# Side-chain changes in a minibinder against a carbamoyl phosphate synthase domain

The target was the MGS-like domain of the arginine-specific carbamoyl phosphate synthase large chain from *Geobacillus stearothermophilus*.

Target sequence: PYLQKKANANEVYVIGNIDAELEAEMTAKQLTIVADVPFSDWVKRDTALAVIDLGKEEGEANKRMTALSRQLLVFTERETLKLFLQALDVDHLDVQPIHGWLEKKKQA

Starting minibinder sequence: SNERKAKIVAPIASNAFAKYDSEEELKKEGEDDVNQVERLVEVILGIDVDDPDFDKNVDRVFEIAIEKYNKEKWKILAKIWNEKKRRRQ

A model of the two together, with the target as the first chain:
């Protein structure tokens, strides 16, 4: 049976390289870094979530554009990717009211 | 809580997208950026277009992006989003 898009979409296709810190963080967020599938086959999957191309490889622009046309996420900047990964912990908002209250303390 | 989540999505979208030099180029490529915002809302907020709150959550992301980042391009992207919403009515 077909699962909901967000529950199934966890695969990330990396163009070029990512550092070990990002790789570990993606794994900790239960994202799967795809290693041995041609891009043209992977990008069609319901489990495809995002393309990561931090080097902005000139020869890979077609892959980025294909991913965009299929409404996948495309990350070309390390800091944007890190913000996205930090946001994935937001699903624990029902259990993390303290995090939001720490931001309020700066105002007082 | 939707306000707090939108405050998380807006900077992600702002860092990822704004590459356009002209209004014509923005209209051509800006739909992809609007789709990226929708996708971020889906993934981060855990809702989709069938959720009755989907459109207003995306609206809020654009409002925050315009306000906090003060980017003229975000107003143009918001126009593309509004047209897309209108066509779904």
């Amino acid at each position: 049976p077909y699962l909901q898009k967000k529950a199934n979409a966890n695969e990330v296709y990396v163009i070029g390289n990512i550092d070990a810190e990002l790789e570990a963080e993606m794994t900790a967020k239960q994202l799967t870094i795809v290693a041995d599938v041609p891009f043209s086959d992977w990008v069609k999957r319901d489990t495809a979530l995002a393309v990561i191309d931090l080097g902005k490889e000139e020869g890979e622009a077609n892959k980025r554009m294909t991913a965009l046309s299929r409404q996948l996420l495309v990350f070309t900047e390390r800091e944007t990717l890190k913000l996205f990964l930090q946001a994935l912990d937001v699903d624990h908002l029902d259990v993390q009211p303290i995090h939001g209250w720490l931001e309020k303390k700066k105002q007082a | 809580s939707n306000e707090r989540k939108a405050k998380i999505v807006a900077p992600i979208a702002s860092n990822a997208f704004a590459k356009y030099d002209s209004e014509e180029e923005l209209k051509k490529e800006g739909e992809d950026d609007v789709n990226q915002v929708e996708r971020l809302v889906e993934v981060i907020l855990g809702i989709d277009v069938d959720d009755p709150d989907f459109d207003k959550n995306v609206d809020r992301v654009f409002e925050i992006a315009i306000e906090k980042y003060n980017k003229e391009k975000w107003k143009i992207l918001a126009k593309i989003w509004n047209e897309k919403k209108r066509r779904r009515q």

All structures, and all judgments of whether a change strengthened, weakened or preserved binding, were computed rather than measured.

## p.Pro11Arg

Pro11, in the binder's first helix, only grazed target Leu83. Predicted affinity after p.Pro11Arg improved, and this variant replaced the starting design as the incumbent. Arg11 packed against Leu83 in a shifted pose, although binder Val43 lost contact with target Leu49. Arginine's long aliphatic stem probably covered the leucine better, and removing proline may have steadied the helix.

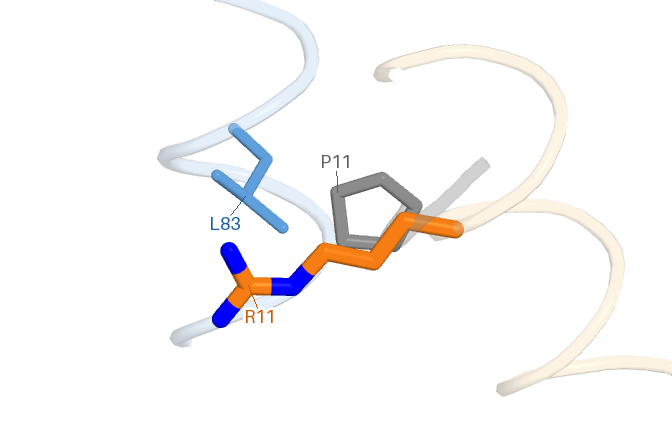
The change p.Pro11Arg beside target Leu83, with the old side chain gray, the new one orange and the target blue. Dashes in these pictures mark polar contacts in a single prediction; some don't hold up in repeat predictions, and the text doesn't count them.

## p.Arg4Lys

Binder Arg4, early in the first helix, brushed target Val90. When p.Arg4Lys was examined, modelled binding was essentially unaffected, and the incumbent stayed. The pose moved, leaving Lys4 in equally faint contact with target Val95. Exchanging positive side chains at the periphery apparently mattered little.

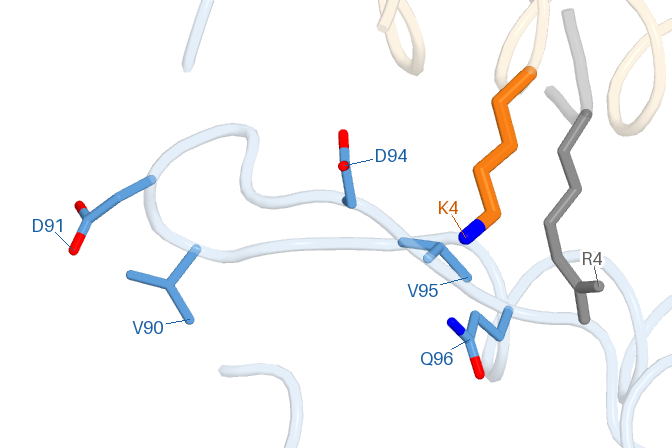
The change p.Arg4Lys near target Val90 and Val95.

## p.Gln36Asp and p.Glu42Asn

In the binder's second helix, Gln36 lay against target Leu68 and Leu73 and hydrogen-bonded to the backbone of Leu72, while binder Glu42 skimmed target Lys6. Introducing p.Gln36Asp and p.Glu42Asn gave a steep decline in predicted binding, and both were discarded. The variant could not be placed reliably on the target. Shorter, charged aspartate may have been unable to replace glutamine's contacts, but the two effects were not separated.

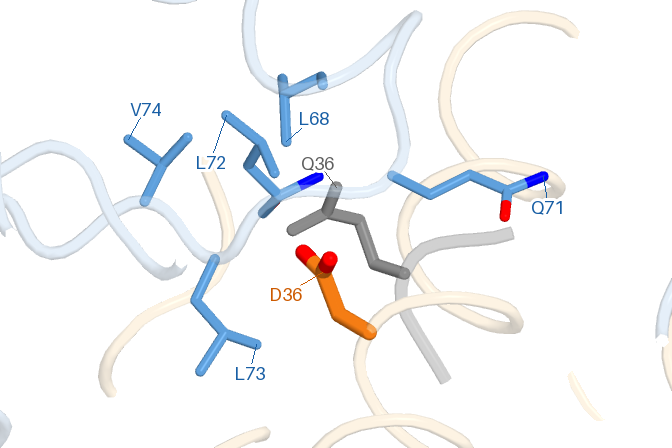
The change p.Gln36Asp among target Leu68, Leu72 and Leu73.

## p.Asn35Glu

Binder Asn35, in the second helix, rested on target Gln71. The prediction flagged p.Asn35Glu as a loss of affinity, so the incumbent stood. Glu35 still met Gln71, and a shift in pose brought the binder's loop residue Asp48 against target Tyr2. These contacts did not explain the loss.

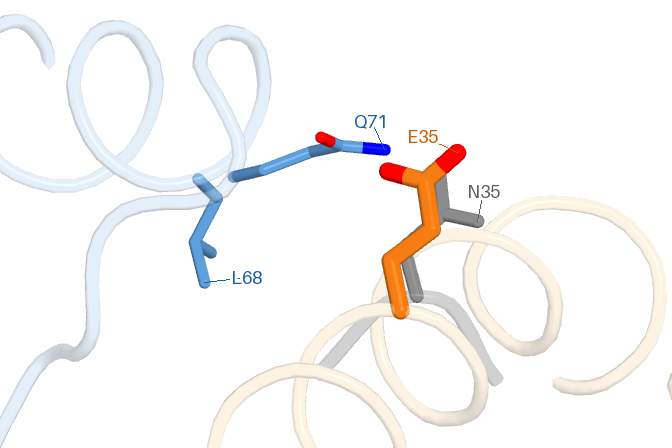
The change p.Asn35Glu beside target Leu68 and Gln71.

## p.Arg4Val and p.Asn35Ser

Binder Arg4 lay just within reach of target Val90, and binder Asn35 leaned on target Gln71. As a result of p.Arg4Val and p.Asn35Ser, computed affinity decreased, and neither was kept. Neither new residue held a steady contact, although binder Asp32 settled against target Leu68 as the pose moved. The shorter side chains probably lacked reach, but the loss could not be assigned to either alone.

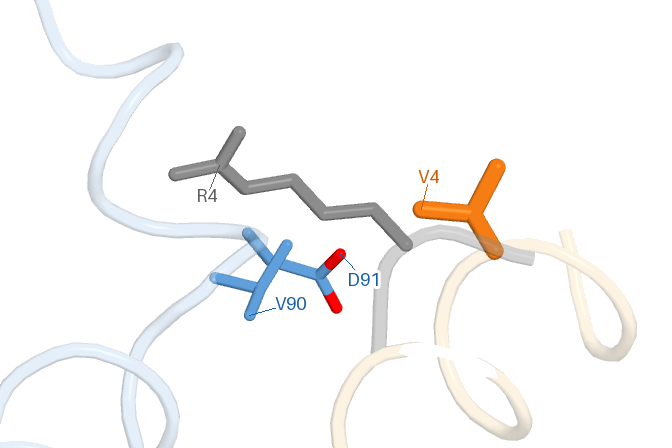
The change p.Arg4Val near target Val90 and Asp91.

## p.Ile44Trp

Ile44, late in the binder's second helix, sat against target Phe84 and Ala87. With p.Ile44Trp, predicted binding came out far weaker than for the incumbent, which was retained. No dependable pose emerged. Tryptophan preserved the hydrophobic character, but its large rings probably did not fit the space that isoleucine occupied.

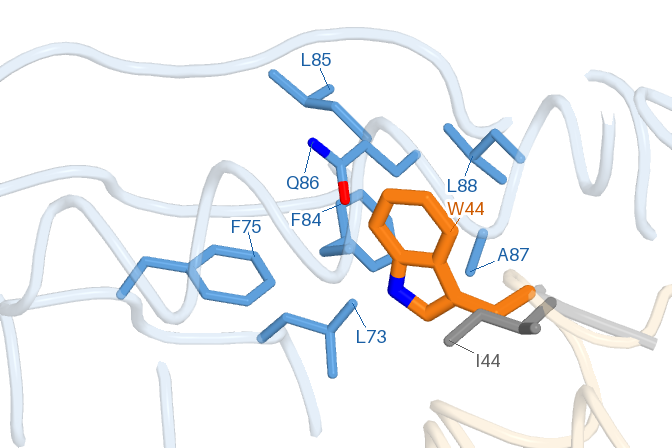
The p.Ile44Trp variant laid onto the incumbent's pose, near target Phe84, Ala87 and Leu88.

## p.Arg11Val and p.Ile44Arg

Binder Arg11 covered target Leu83, and binder Ile44 met target Phe84 and Ala87. Modelled affinity after p.Arg11Val and p.Ile44Arg was greatly reduced, and the pair was dropped. The bound arrangement was uncertain. Lost reach at position 11, a charge on a hydrophobic surface at position 44, or both could have been responsible.

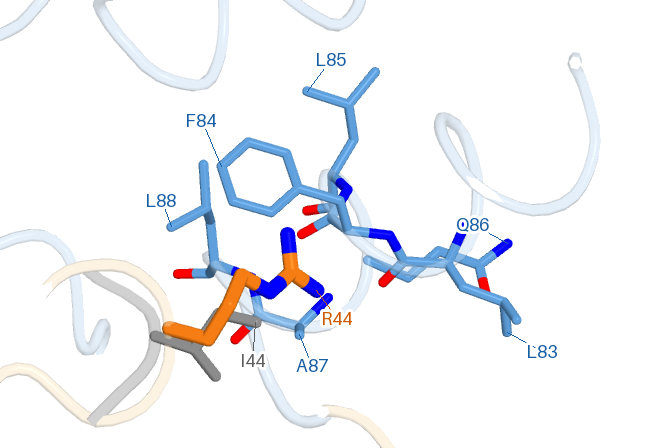
The change p.Ile44Arg near target Phe84 and Ala87, with the variant laid onto the incumbent's pose.

## p.Leu40Tyr and p.Asp48Glu

Leu40, in the binder's second helix, bridged target Leu73 and Phe84, while binder Asp48 lightly touched target Lys5. When p.Leu40Tyr and p.Asp48Glu were examined, predicted binding was about the same, and the incumbent remained. In an adjusted pose, Tyr40 kept leucine's partners and added target Phe75, while Glu48 stayed marginal. Position 40 appeared to have room for a ring, although the extra contact brought the pair no net benefit.

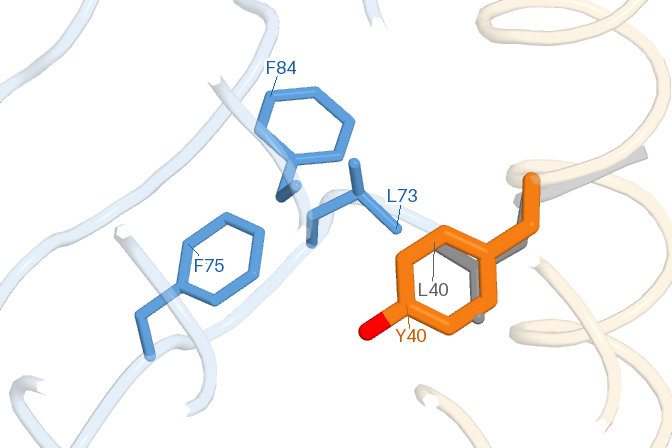
The change p.Leu40Tyr among target Leu73, Phe75 and Phe84.

## p.Ile12Thr and p.Arg39Leu

Binder Ile12, in the first helix, nestled among target Thr80, Leu83 and Phe84; binder Arg39, in the second, lay along target Leu73. Introducing p.Ile12Thr and p.Arg39Leu produced a decline in computed binding, and neither was adopted. In the shifted pose, Leu39 touched target Leu72 and Leu73, but Thr12 kept only Phe84, and binder Ile44 lost that partner. Smaller, polar threonine may have loosened the hydrophobic cluster, though its effect was not isolated.

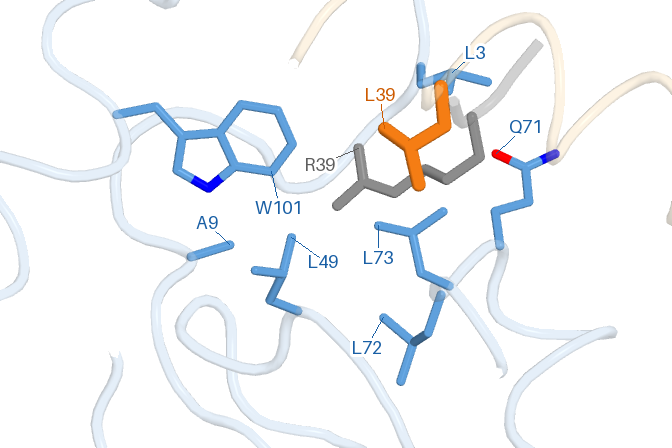
The change p.Arg39Leu near target Leu49, Leu72 and Leu73.

## p.Asn15Gln and p.Gln36Ile

Binder Asn15, in the first helix, hydrogen-bonded to target Thr80. Binder Gln36 bonded to the target backbone at Leu72 and touched Leu68 and Leu73. Together, p.Asn15Gln and p.Gln36Ile were flagged as a predicted affinity loss and set aside. The pose moved, with Gln15 both bonding to and resting on Thr80. Ile36 met target Leu68 and Gln71 but made no backbone bond, a plausible source of the loss.

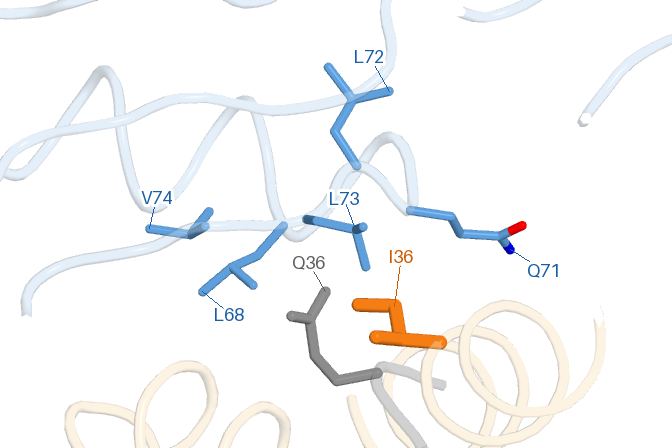
The change p.Gln36Ile in the paired variant, near target Leu68, Gln71 and Leu72.

## p.Ile12Phe

Binder Ile12 filled the space between target Thr80, Leu83 and Phe84. As a result of p.Ile12Phe, predicted affinity decreased sharply, and isoleucine stayed. No trustworthy pose was obtained. Both residues are hydrophobic, so the ring's size and rigid shape were the likely problem.

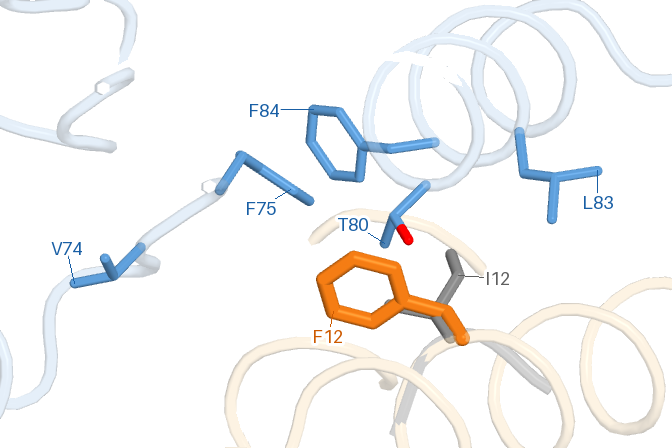
The p.Ile12Phe variant laid onto the incumbent's pose, near target Thr80, Leu83 and Phe84.

## p.Gln36Ile

Binder Gln36 combined contact with target Leu68 and Leu73 with a hydrogen bond to the Leu72 backbone. With p.Gln36Ile alone, modelled binding came out weaker than for the incumbent, which stood. The binder shifted, and Ile36 retained only Leu68. This change therefore lowered predicted binding without p.Asn15Gln, probably because a hydrocarbon side chain cannot form hydrogen bonds.

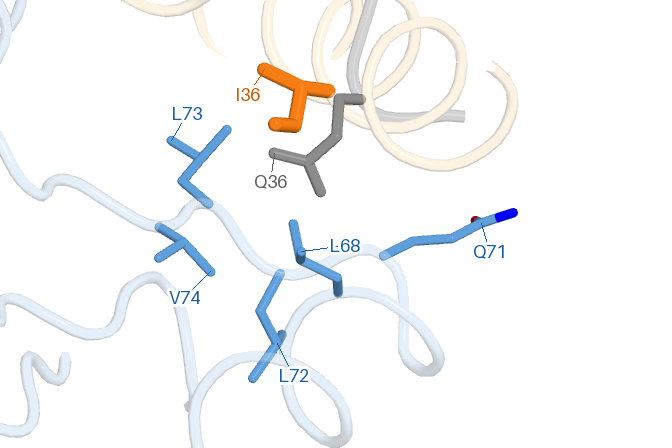
The single change p.Gln36Ile among target Leu68, Leu72 and Leu73.

## p.Gln36Leu

The same binder glutamine, with its two leucine contacts and its bond to the target backbone, was next replaced by leucine. Computed affinity after p.Gln36Leu was reduced, and glutamine was kept. Leu36 touched only target Leu73 in an altered pose. Two differently branched hydrophobic residues had now fallen short, suggesting that glutamine's reach and amide group mattered.

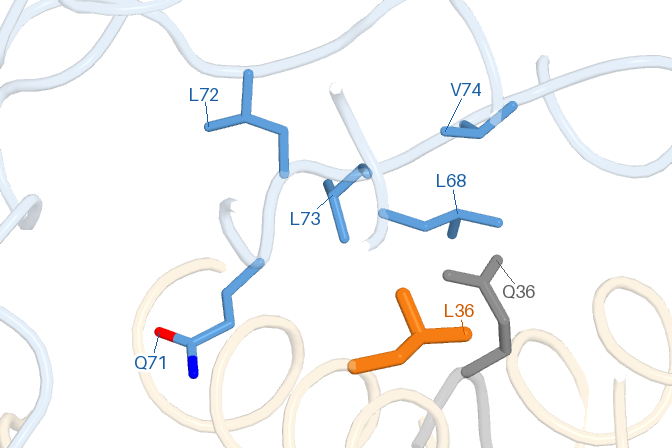
The change p.Gln36Leu among target Leu68, Leu72 and Leu73.

## p.Asp32Tyr and p.Asp48Ser

Binder Asp32, in the second helix, scarcely reached target Leu68, and binder Asp48 grazed target Lys5. When p.Asp32Tyr and p.Asp48Ser were examined, predicted binding was enhanced, and both joined p.Pro11Arg in the incumbent. Tyr32 spread across Met65, Leu68 and Ser69 of a target helix, whereas Ser48 made no lasting contact. The broad aromatic contact was a plausible explanation, but neither change was tested alone.

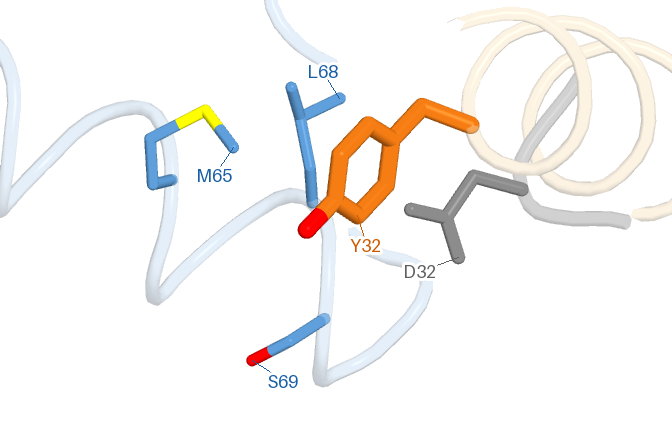
The change p.Asp32Tyr beside target Met65, Leu68 and Ser69.

## p.Ile8Ala

Binder Ile8, in the first helix, pressed against target Val90. Introducing p.Ile8Ala gave an improvement in modelled binding, and the variant became the incumbent. Ala8 only brushed target Ala87, but the pose shifted and binder Lys5 formed a salt bridge with target Asp89. Small, helix-favoring alanine may have let the helix settle where those charges could pair.

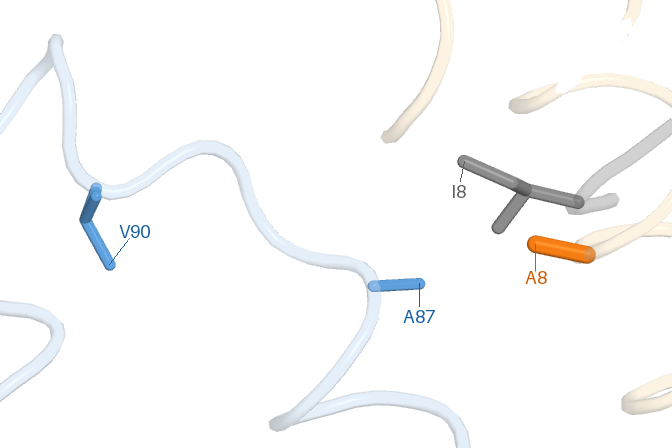
The change p.Ile8Ala near target Ala87 and Val90.

## p.Ile44Arg

Binder Ile44 still rested on target Phe84 and Ala87. The prediction flagged p.Ile44Arg as a large affinity loss, and it was rejected. The binder had no reliable placement. Arginine here was thus damaging even without p.Arg11Val, probably because a long, charged side chain suited this nonpolar patch poorly.

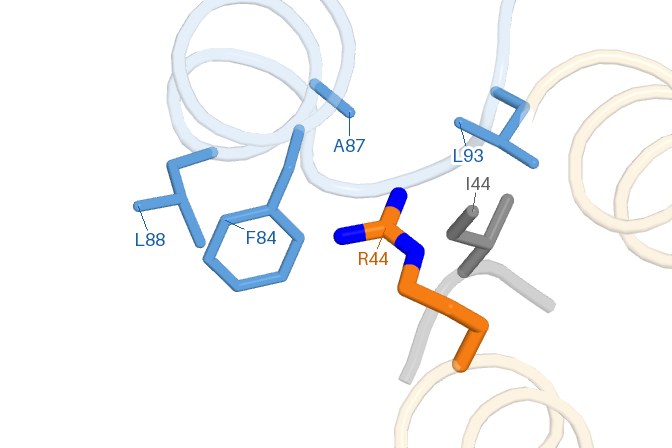
The change p.Ile44Arg near target Phe84, Ala87 and Leu88.

## p.Glu42Tyr

In this incumbent, binder Glu42 made glancing contact with target Leu3. As a result of p.Glu42Tyr, computed affinity decreased, and glutamate stayed. Tyr42 hydrogen-bonded to the backbone of target Lys6 and Ala7 and lay against Ala7. In the shifted pose, binder Arg39 also bonded to the backbone of target Ala48. These added contacts left the decline unexplained.

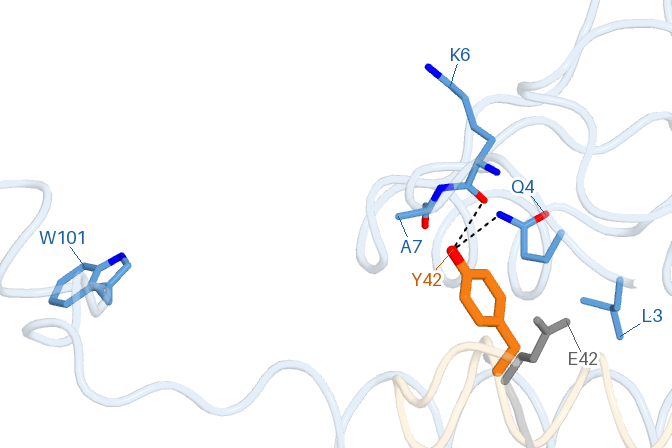
The change p.Glu42Tyr near target Leu3, Lys6 and Ala7.

## p.Ile12Leu and p.Asn35Thr

Binder Ile12 sat against target Leu83 and Phe84, while binder Asn35 now only skimmed target Gln71. With p.Ile12Leu and p.Asn35Thr, predicted binding came out far weaker than for the incumbent, and both were rejected. Leu12 contacted target Thr80, Leu83 and Phe84, and Thr35 rested on Gln71. The pose shifted, bringing binder Lys5 and Val43 against target Val90 and Leu49, respectively. However, Lys5 lost its salt bridge to target Asp89, and binder Arg11 left Leu83. Those losses may have outweighed the gains, though neither change could be blamed alone.

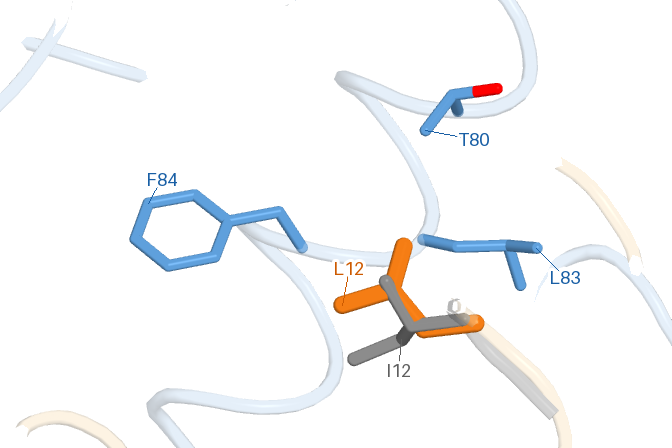
The change p.Ile12Leu near target Thr80, Leu83 and Phe84, with the old binder laid onto the new pose.

## The final design

The best design carried p.Ile8Ala, p.Pro11Arg, p.Asp32Tyr and p.Asp48Ser. It was predicted to bind far better than the starting design, with a confidently modelled interface.

Final sequence: SNERKAKAVARIASNAFAKYDSEEELKKEGEYDVNQVERLVEVILGISVDDPDFDKNVDRVFEIAIEKYNKEKWKILAKIWNEKKRRRQ

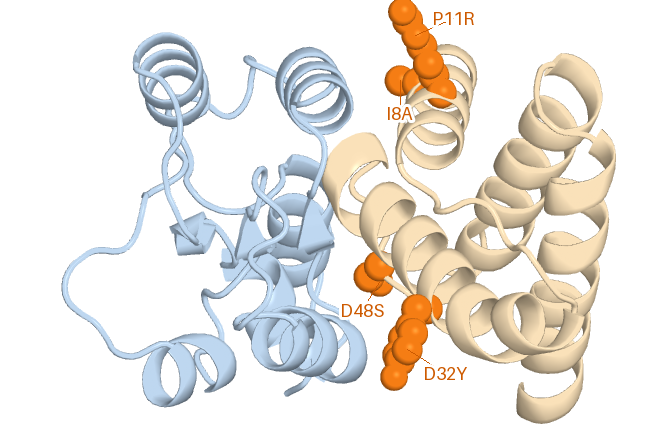
The final complex, with the target pale blue, the binder pale orange and side chains that differ from the start as orange spheres.

## What the predictions favored

The predictions favored a closely fitted hydrophobic center, with binder Ile12, Leu40, Val43 and Ile44 gathered around target Phe84. Isoleucine fared best at positions 12 and 44, whereas position 40 tolerated tyrosine in a paired change. Beside this center, binder position 36 favored glutamine, which hydrogen-bonded to the target backbone at Leu72 in earlier incumbents and at Val74 in the final design.

Around the edge, the favored binder had a small Ala8, Lys5 paired with target Asp89, and a long Arg11 over target Leu83. Its aromatic Tyr32, introduced together with Ser48, covered target Met65, Leu68 and Ser69. Binder Asn15 rested on target Thr80 and Leu83, and binder Arg39 on target Lys6 and Leu73.

The predictions disfavored large rings at binder positions 12 and 44, arginine at 44, isoleucine or leucine at 36, and tyrosine at 42. Every variant that replaced binder Asn35 also lost ground, although only glutamate was tested alone. Added contacts were an unreliable guide, and the favored variants altered the edges while keeping the central side chains and Gln36.